Q: What is the target, and where does the binder sit?

A: It is an archaeal SprT-like domain-containing protein, possibly just one domain. An antibody Fv is modelled against a mostly helical site that mixes hydrophobic and charged side chains. None of these binders has been made or tested; all structures and binding effects are predictions.

Q: Here is the target: MRDQQWLIDRLDHMWMLLFPDIERKNTVVIRWKGKWKNKFGHIKMLKNKDTEIVVNALLAHEEVPEGMIDATIAHELVHYMHGFQSPHPRLYKHPHAGGIVTRELKRRGFGHVLVVEREFLKNDWYKLHRELTGQKPRSFLQKFFG

And the starting design: VH: QVQLQHSGGGLEQPGGSLRISCAASGFTLDDSAMSWVRQAPGKGLQWVSTINIAIGRTHYADSVRGRFTVSRDTSKNMVYLQMNSLRVEDTALYYCVKRDDVTLFWGQGTLVTVSS VL: DIQMTQSPATLSVSPGETVTLSCRASQSVLLALAWYRHKAGQAPMILVSGLNTRASGAPARFSGSGYGTEFTLTITSLQSEDFAVYYCLQYISYLWTFGQGTKVEVK

The predicted pose of the binder on its target:
Amino acid sequence: MRDQQWLIDRLDHMWMLLFPDIERKNTVVIRWKGKWKNKFGHIKMLKNKDTEIVVNALLAHEEVPEGMIDATIAHELVHYMHGFQSPHPRLYKHPHAGGIVTRELKRRGFGHVLVVEREFLKNDWYKLHRELTGQKPRSFLQKFFG
Amino acid sequence: QVQLQHSGGGLEQPGGSLRISCAASGFTLDDSAMSWVRQAPGKGLQWVSTINIAIGRTHYADSVRGRFTVSRDTSKNMVYLQMNSLRVEDTALYYCVKRDDVTLFWGQGTLVTVSS
Amino acid sequence: DIQMTQSPATLSVSPGETVTLSCRASQSVLLALAWYRHKAGQAPMILVSGLNTRASGAPARFSGSGYGTEFTLTITSLQSEDFAVYYCLQYISYLWTFGQGTKVEVK
Repeated sequence: MRDQQWLIDRLDHMWMLLFPDIERKNTVVIRWKGKWKNKFGHIKMLKNKDTEIVVNALLAHEEVPEGMIDATIAHELVHYMHGFQSPHPRLYKHPHAGGIVTRELKRRGFGHVLVVEREFLKNDWYKLHRELTGQKPRSFLQKFFG
Repeated sequence: QVQLQHSGGGLEQPGGSLRISCAASGFTLDDSAMSWVRQAPGKGLQWVSTINIAIGRTHYADSVRGRFTVSRDTSKNMVYLQMNSLRVEDTALYYCVKRDDVTLFWGQGTLVTVSS
Repeated sequence: DIQMTQSPATLSVSPGETVTLSCRASQSVLLALAWYRHKAGQAPMILVSGLNTRASGAPARFSGSGYGTEFTLTITSLQSEDFAVYYCLQYISYLWTFGQGTKVEVK
């Protein structure tokens, strides 16, 4: 089951595999939160100076490929290494300008970790989000007159 | 398009040194990760080393760490494997390998023989 | 280190058969798994990598599947050039590991 301990273990695995050269300069915590339609995760420095990584809680559902969670974690770890919400030196003015996350993963030879995310977002995610959040189909009156 | 041309293989005695080379064409080494892989006679493939030129990192299998050094010359588009303190167990066909995002490009290899 | 275990070690089959080769990783390698064919005296031929990305020039009869720790290569309608040794390789990070190989031989 994709519980809290599973997510913690996944963070540690991804860090050891992909970013073993990047020091954890503070406490980094991770948790499930949210049901966002257009956001898979984020990184935030807390008031106590810990870094918090949040993964969209809907990604815990068994129909979501594990690769979505892996891609989300990898994305946030790139932000951490670039100094966003992190004690590391800030390397860029904006966290997403010019595709810097994708470029960093590709420079390190890890561009392949984003393949599942691209395919799932393109083909499956928005339908699954609607099903999991309980959104009803459009009214059949819209179908009749539309 | 991507081509990897090997050179520098040959015969050496145990304890000797040899440098093998890989000339790349069809891409530049600036943004590449390159690996050395070997196959001993009658054995499977074994990873030897990786150099990620873009981030300046090198990595080695335990069996060669401290004896082998991977390096590059980007002006000549070359990758090198300097092999010191050679052992009979290092006898193998050595390949350099380029990683693309989802595939690998593989040269023809160069033979290194270590025997007395 | 991540150990790769291939099965079976040897497969004796006839031309035209469909075969499935297996590769298991000791830890998750996500989708970073490639399959290649190697015949003596030739450079290895990359067949598929990632989820099921067929390399340029690889015949359509090769397909891959898997994520994480368990992967398969399927070869439909075996041809004469397919009697060779097949290897899996994980490349999730900078340290690569190879399976021991599966030899596909004519029955």

How are residues identified?

A: Numbering is sequential along each chain, not by antibody convention. Binder residues are marked heavy-chain or light-chain; the rest are the target's.

Q: What does the mutant with heavy-chain D30N + light-chain L95R do?

A: Neither original residue touches the target consistently. The pair is predicted to be helpful and is kept. The new residues make no steady contact either, so the effect is presumably indirect. Heavy-chain D31 now meets R107, light-chain L51 meets V116 and light-chain S93 meets L17, while heavy-chain A54 loses its hydrogen bond to R107.

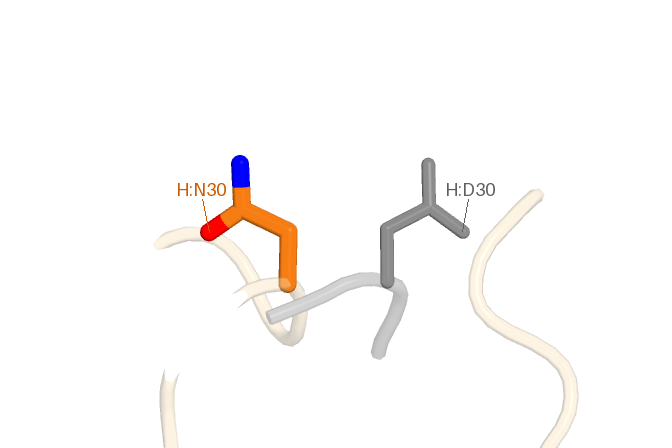
Heavy-chain D30N is shown with the old side chain gray and the new orange; target residues, blue in close-ups, are too distant to appear. Dashes in these pictures mark polar contacts in a single prediction; the text follows the consensus of the predictions, so the two can differ.

Q: Building on that, what about light-chain L30N + Y91T?

A: The leucine rests against M14 and D70, and the tyrosine grazes H112. Computed binding goes down sharply, and the antibody cannot be placed reliably. Losing the leucine's hydrophobic packing is a plausible cause, though either edit could be responsible.

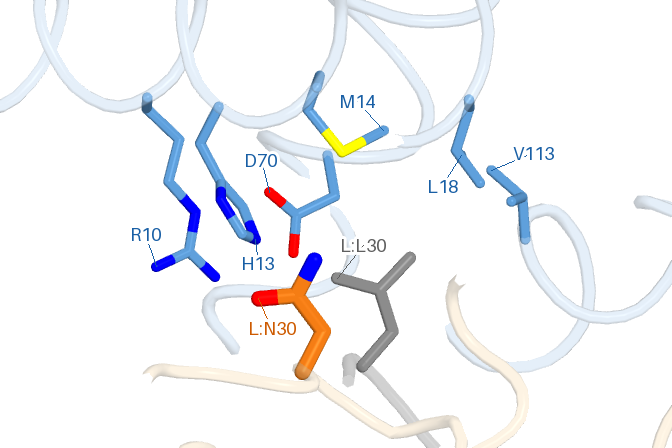
Light-chain L30N appears with target residues including M14, L18 and D70.

Q: And heavy-chain V102Y + light-chain L30T?

A: The valine lies against V115, the leucine against M14 and D70. This mutant is predicted to bind far worse, with no dependable binding arrangement. Tyrosine may crowd V115, or the shorter threonine may fail to fill the leucine's space.

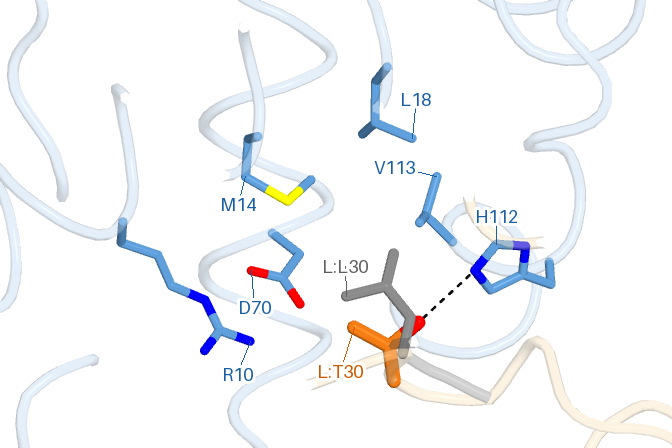
Light-chain L30T is drawn near the target's M14, L18 and D70.

Q: What happens with light-chain I92Y alone?

A: The isoleucine contacts L17, L18 and H112, and its backbone hydrogen-bonds to H112. The edit is predicted to be very harmful. No trustworthy complex emerges, but an aromatic ring is probably too large for this spot.

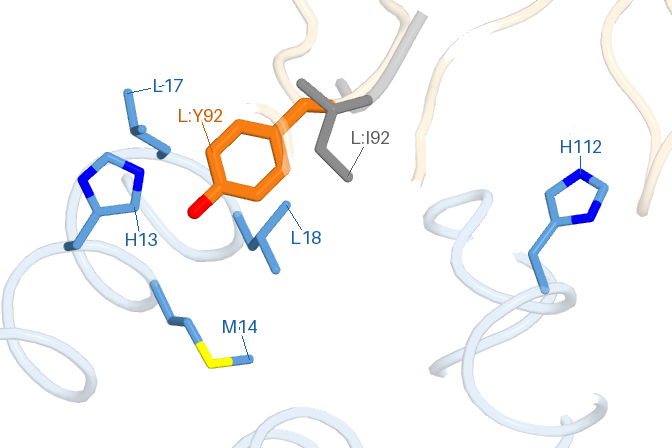
Light-chain I92Y is shown beside the target's L17, L18 and H112.

Q: How does light-chain L31S + S93V fare?

A: The leucine touches V115; the serine touches L17 and hydrogen-bonds to its backbone. The modelled interface improves, making this the best design so far. The new serine hydrogen-bonds to the H112 backbone, and the valine reaches both L17 and F110, a hydrophobic surface likely to suit it. Either gain may outweigh the loss of heavy-chain R57's packing against D21 and light-chain S28's hydrogen bond to H13.

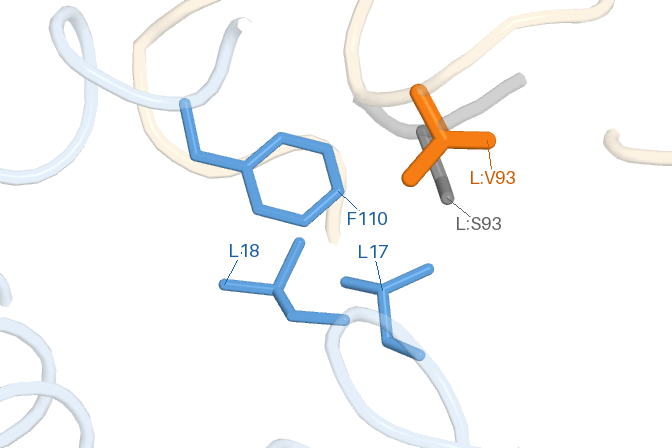
Light-chain S93V appears with the target's L17, L18 and F110.

Q: From there, what about light-chain Y91I + V93S?

A: The tyrosine skims H112, while the valine covers L17 and F110. The pair is expected to reduce affinity. Isoleucine finds no lasting contact and serine only brushes L17, suggesting that the lost hydrophobic cover matters. Heavy-chain D101 also trades its K106 salt bridge for hydrogen bonds to the G111 and H112 backbone, so the cause may be shared.

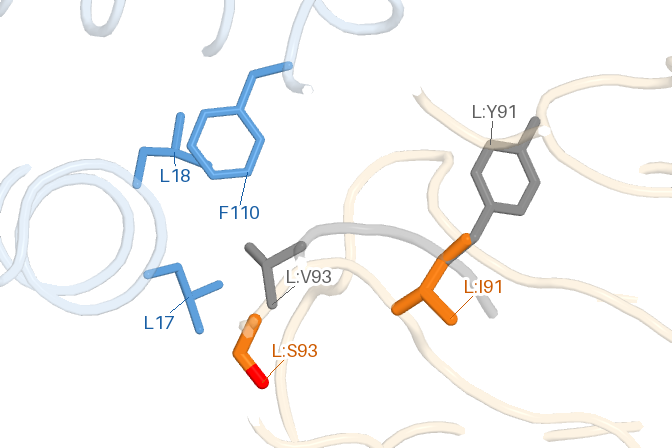
Light-chain V93S + Y91I is drawn with the target's L17, L18 and F110.

Q: What comes of heavy-chain D101T + light-chain Q27E?

A: The aspartate forms salt bridges with K106 and R118 and sits against G111; the glutamine hardly reaches H13 and L17. Computed binding goes down steeply, leaving the antibody's placement uncertain. Neutral threonine cannot form those salt bridges, which makes it the likelier culprit.

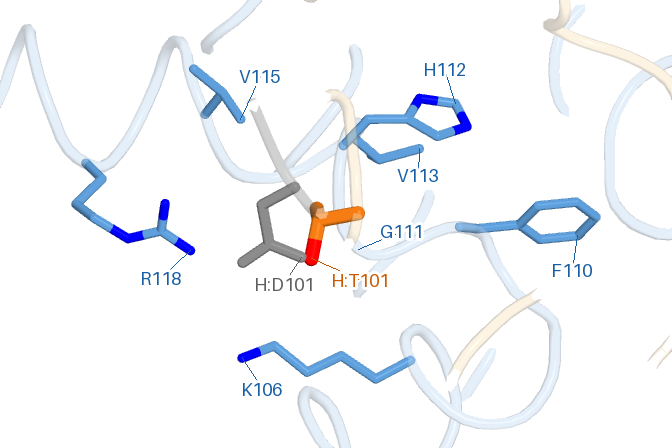
Heavy-chain D101T is shown among target residues including K106, G111 and R118.

Q: And heavy-chain R99S + D101E?

A: The arginine hydrogen-bonds to the G109 backbone, and the aspartate pairs with K106 and R118. The modelled interface deteriorates severely. Neither replacement holds a steady contact, and light-chain S31 and A32 lose their interactions with H112. Negative charge may help only at aspartate's reach, although removing the arginine could also explain the drop.

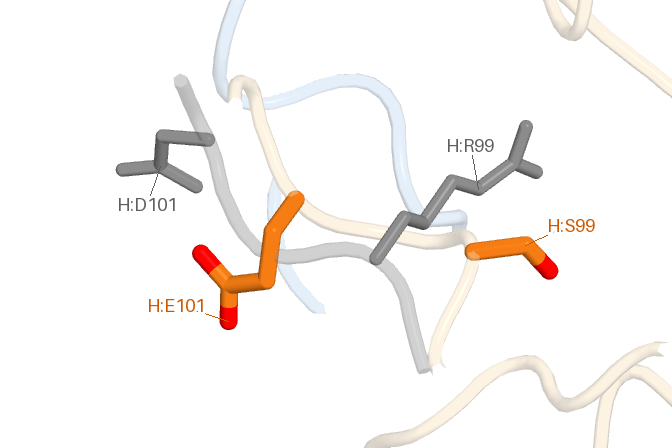
Heavy-chain R99S + D101E appears with no target residue near enough to draw.

Q: What does light-chain L51Y + I92Q do?

A: The leucine spans V115, V116 and E119; the isoleucine meets L17, L18 and H112. This mutant is predicted to bind much worse. Tyrosine retains only V116, while glutamine touches L17 and hydrogen-bonds to H112. Light-chain V93 also leaves F110. The more polar replacements may fit these largely hydrophobic patches poorly.

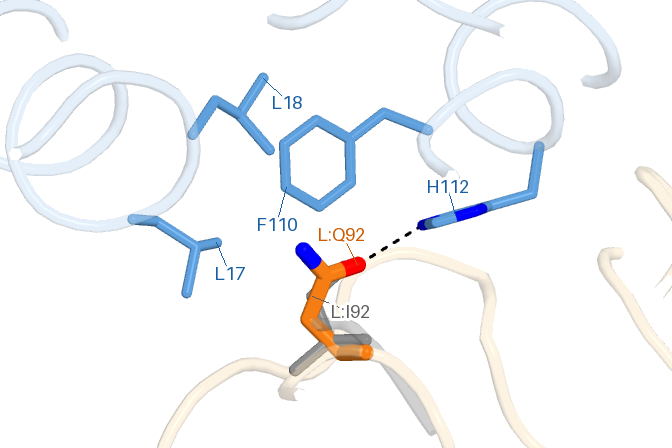
Light-chain I92Q is drawn with the target's L17, L18, F110 and H112.

Q: How about heavy-chain D101S + light-chain Y94R?

A: The aspartate bridges K106 and R118; the tyrosine leans on F110 and hydrogen-bonds to the R108 backbone. The edits are expected to reduce affinity greatly, and no convincing complex forms. Removing a negative charge and adding a positive one probably suits this basic stretch poorly.

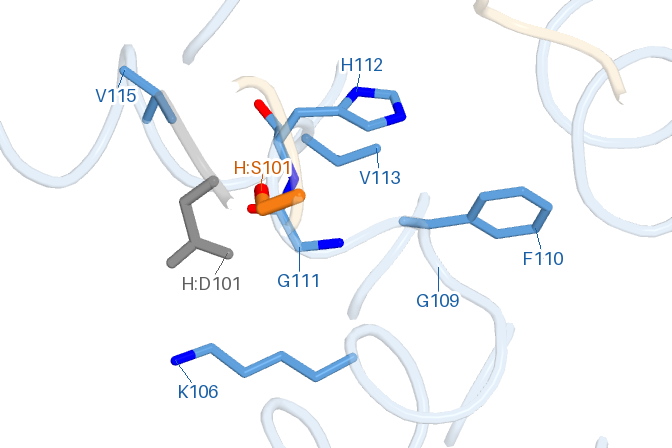
Heavy-chain D101S is shown near the target's K106, G111 and H112.

Q: What about heavy-chain N52M + light-chain S31T?

A: Both original residues hydrogen-bond to target backbone, the asparagine at R107 and R108, the serine at H112. The combination is predicted to be strongly harmful. Methionine makes no stable contact, threonine merely grazes H112 and V116, and light-chain Y94 loses its bond to R108. The missing hydrogen bonds are the likely reason.

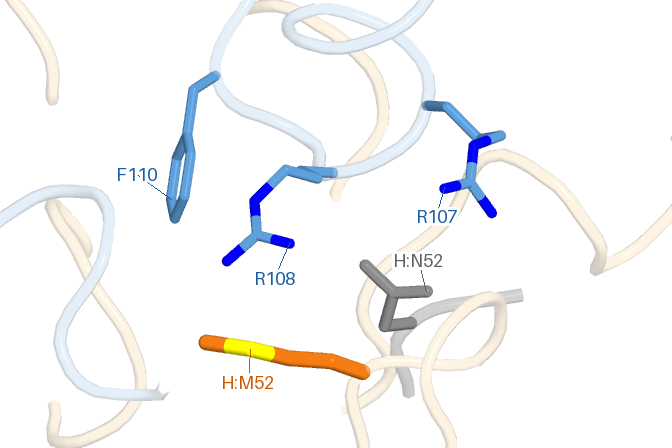
Heavy-chain N52M appears with the target's R107, R108 and F110.

Q: And light-chain L30F by itself?

A: The leucine sits against M14 and D70. Computed binding goes down, although phenylalanine keeps both partners and adds L18 and V113. Light-chain Y94 loses contact with F110, so the larger ring may shift the fit elsewhere.

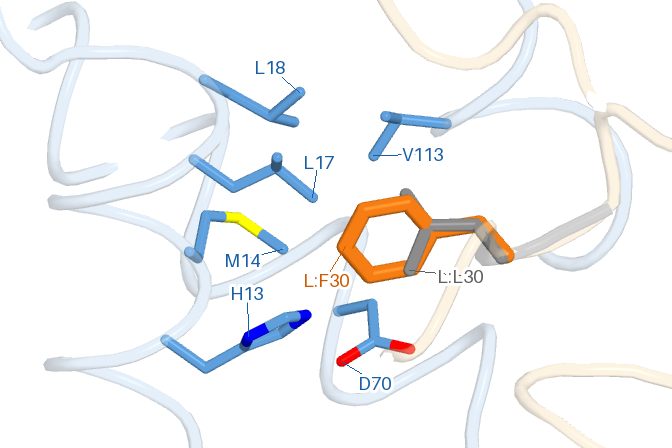
Light-chain L30F is drawn among target residues including M14, L18, D70 and V113.

Q: What follows from heavy-chain D31N + R99Q?

A: The aspartate lightly touches K106 and R107, and the arginine bonds to the G109 backbone. The mutant is predicted to bind worse. Asparagine keeps the faint contacts, but glutamine only brushes G109 and H112, and light-chain I92 loses its hydrogen bond to H112. Both the lost bonds and the lost negative charge could contribute.

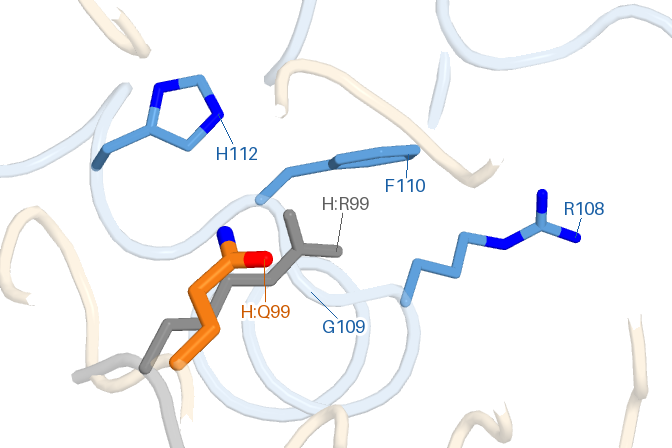
Heavy-chain R99Q is shown with the target's R108, G109, F110 and H112.

Q: How does light-chain A32L turn out?

A: The alanine tucks against H112. The modelled interface deteriorates badly. Leucine reaches F110 as well as H112, but heavy-chain N52 loses its R108 bond, heavy-chain D101 its K106 salt bridge and light-chain L30 its D70 contact. The extra bulk seems to push the antibody out of position.

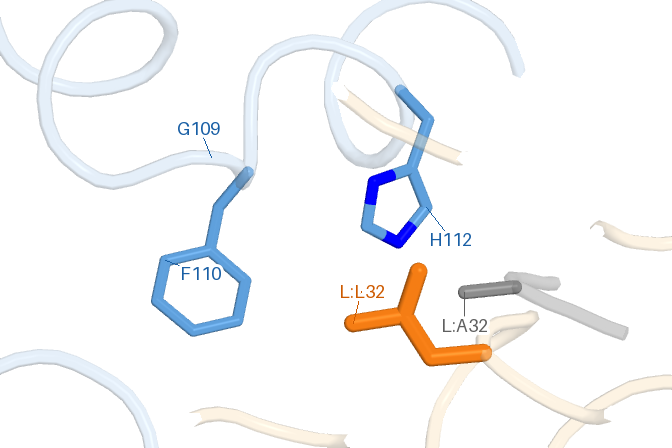
Light-chain A32L appears beside the target's G109, F110 and H112.

Q: What about heavy-chain D31G?

A: The aspartate only just reaches K106 and R107. The edit is predicted to be harmful. Glycine has no steady partner, and the contacts explain little; weaker electrostatic attraction or a floppier loop might be responsible.

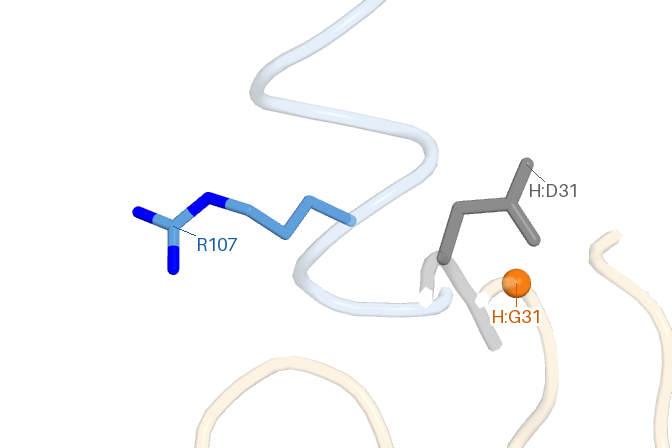
Heavy-chain D31G is drawn with the target's R107.

Q: And light-chain I92V?

A: The isoleucine contacts L17, L18 and H112, with a hydrogen bond from its backbone to H112. The edit is expected to enhance affinity and is kept. Valine retains that bond and the L17 contact but gives up the other packing, while light-chain Y94 now rests against R108. A smaller hydrophobic side chain may let the loop settle better.

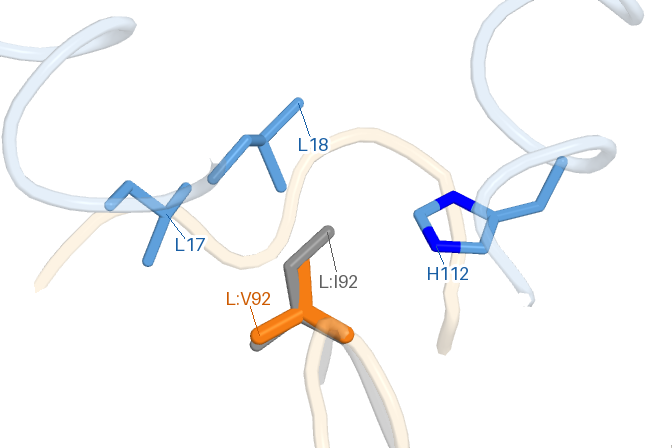
Light-chain I92V is shown with the target's L17, L18 and H112.

Q: Which design is best overall?

A: The one carrying heavy-chain D30N and light-chain L31S + I92V + S93V + L95R. It is predicted to bind far better than the start, with a confidently modelled interface.

Its sequence is: VH: QVQLQHSGGGLEQPGGSLRISCAASGFTLNDSAMSWVRQAPGKGLQWVSTINIAIGRTHYADSVRGRFTVSRDTSKNMVYLQMNSLRVEDTALYYCVKRDDVTLFWGQGTLVTVSS VL: DIQMTQSPATLSVSPGETVTLSCRASQSVLSALAWYRHKAGQAPMILVSGLNTRASGAPARFSGSGYGTEFTLTITSLQSEDFAVYYCLQYVVYRWTFGQGTKVEVK

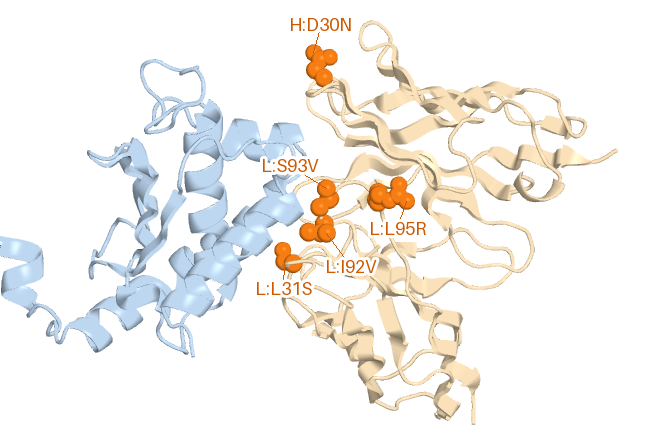
The whole final complex shows the target in pale blue, the binder in pale orange and the changed side chains as orange spheres.

Q: What does this target want from a binder?

A: Along K106 to R118, the predictions favor well-placed polar groups: aspartate at heavy-chain 101 for salt bridges, and heavy-chain N52, light-chain S31 and light-chain Y94 for hydrogen bonds to target backbone. They also favor keeping heavy-chain R99 beside G109 and heavy-chain D31 near K106 and R107. Most of this evidence comes from paired edits, so individual contributions are uncertain.

Around M14, L17, F110 and V116, they favor modest aliphatic side chains: leucine at light-chain 30 and 51, and valine at light-chain 92 and 93. A small alanine at light-chain 32 fits against H112. Heavy-chain R57 pairs with D21 and light-chain Y67 hydrogen-bonds to D70, though no mutant probes either.

The predictions disfavor stripping the polar anchors, making the hydrophobic contacts polar, or adding bulk at light-chain 30, 32 or 92, even when the larger residue touches more of the target.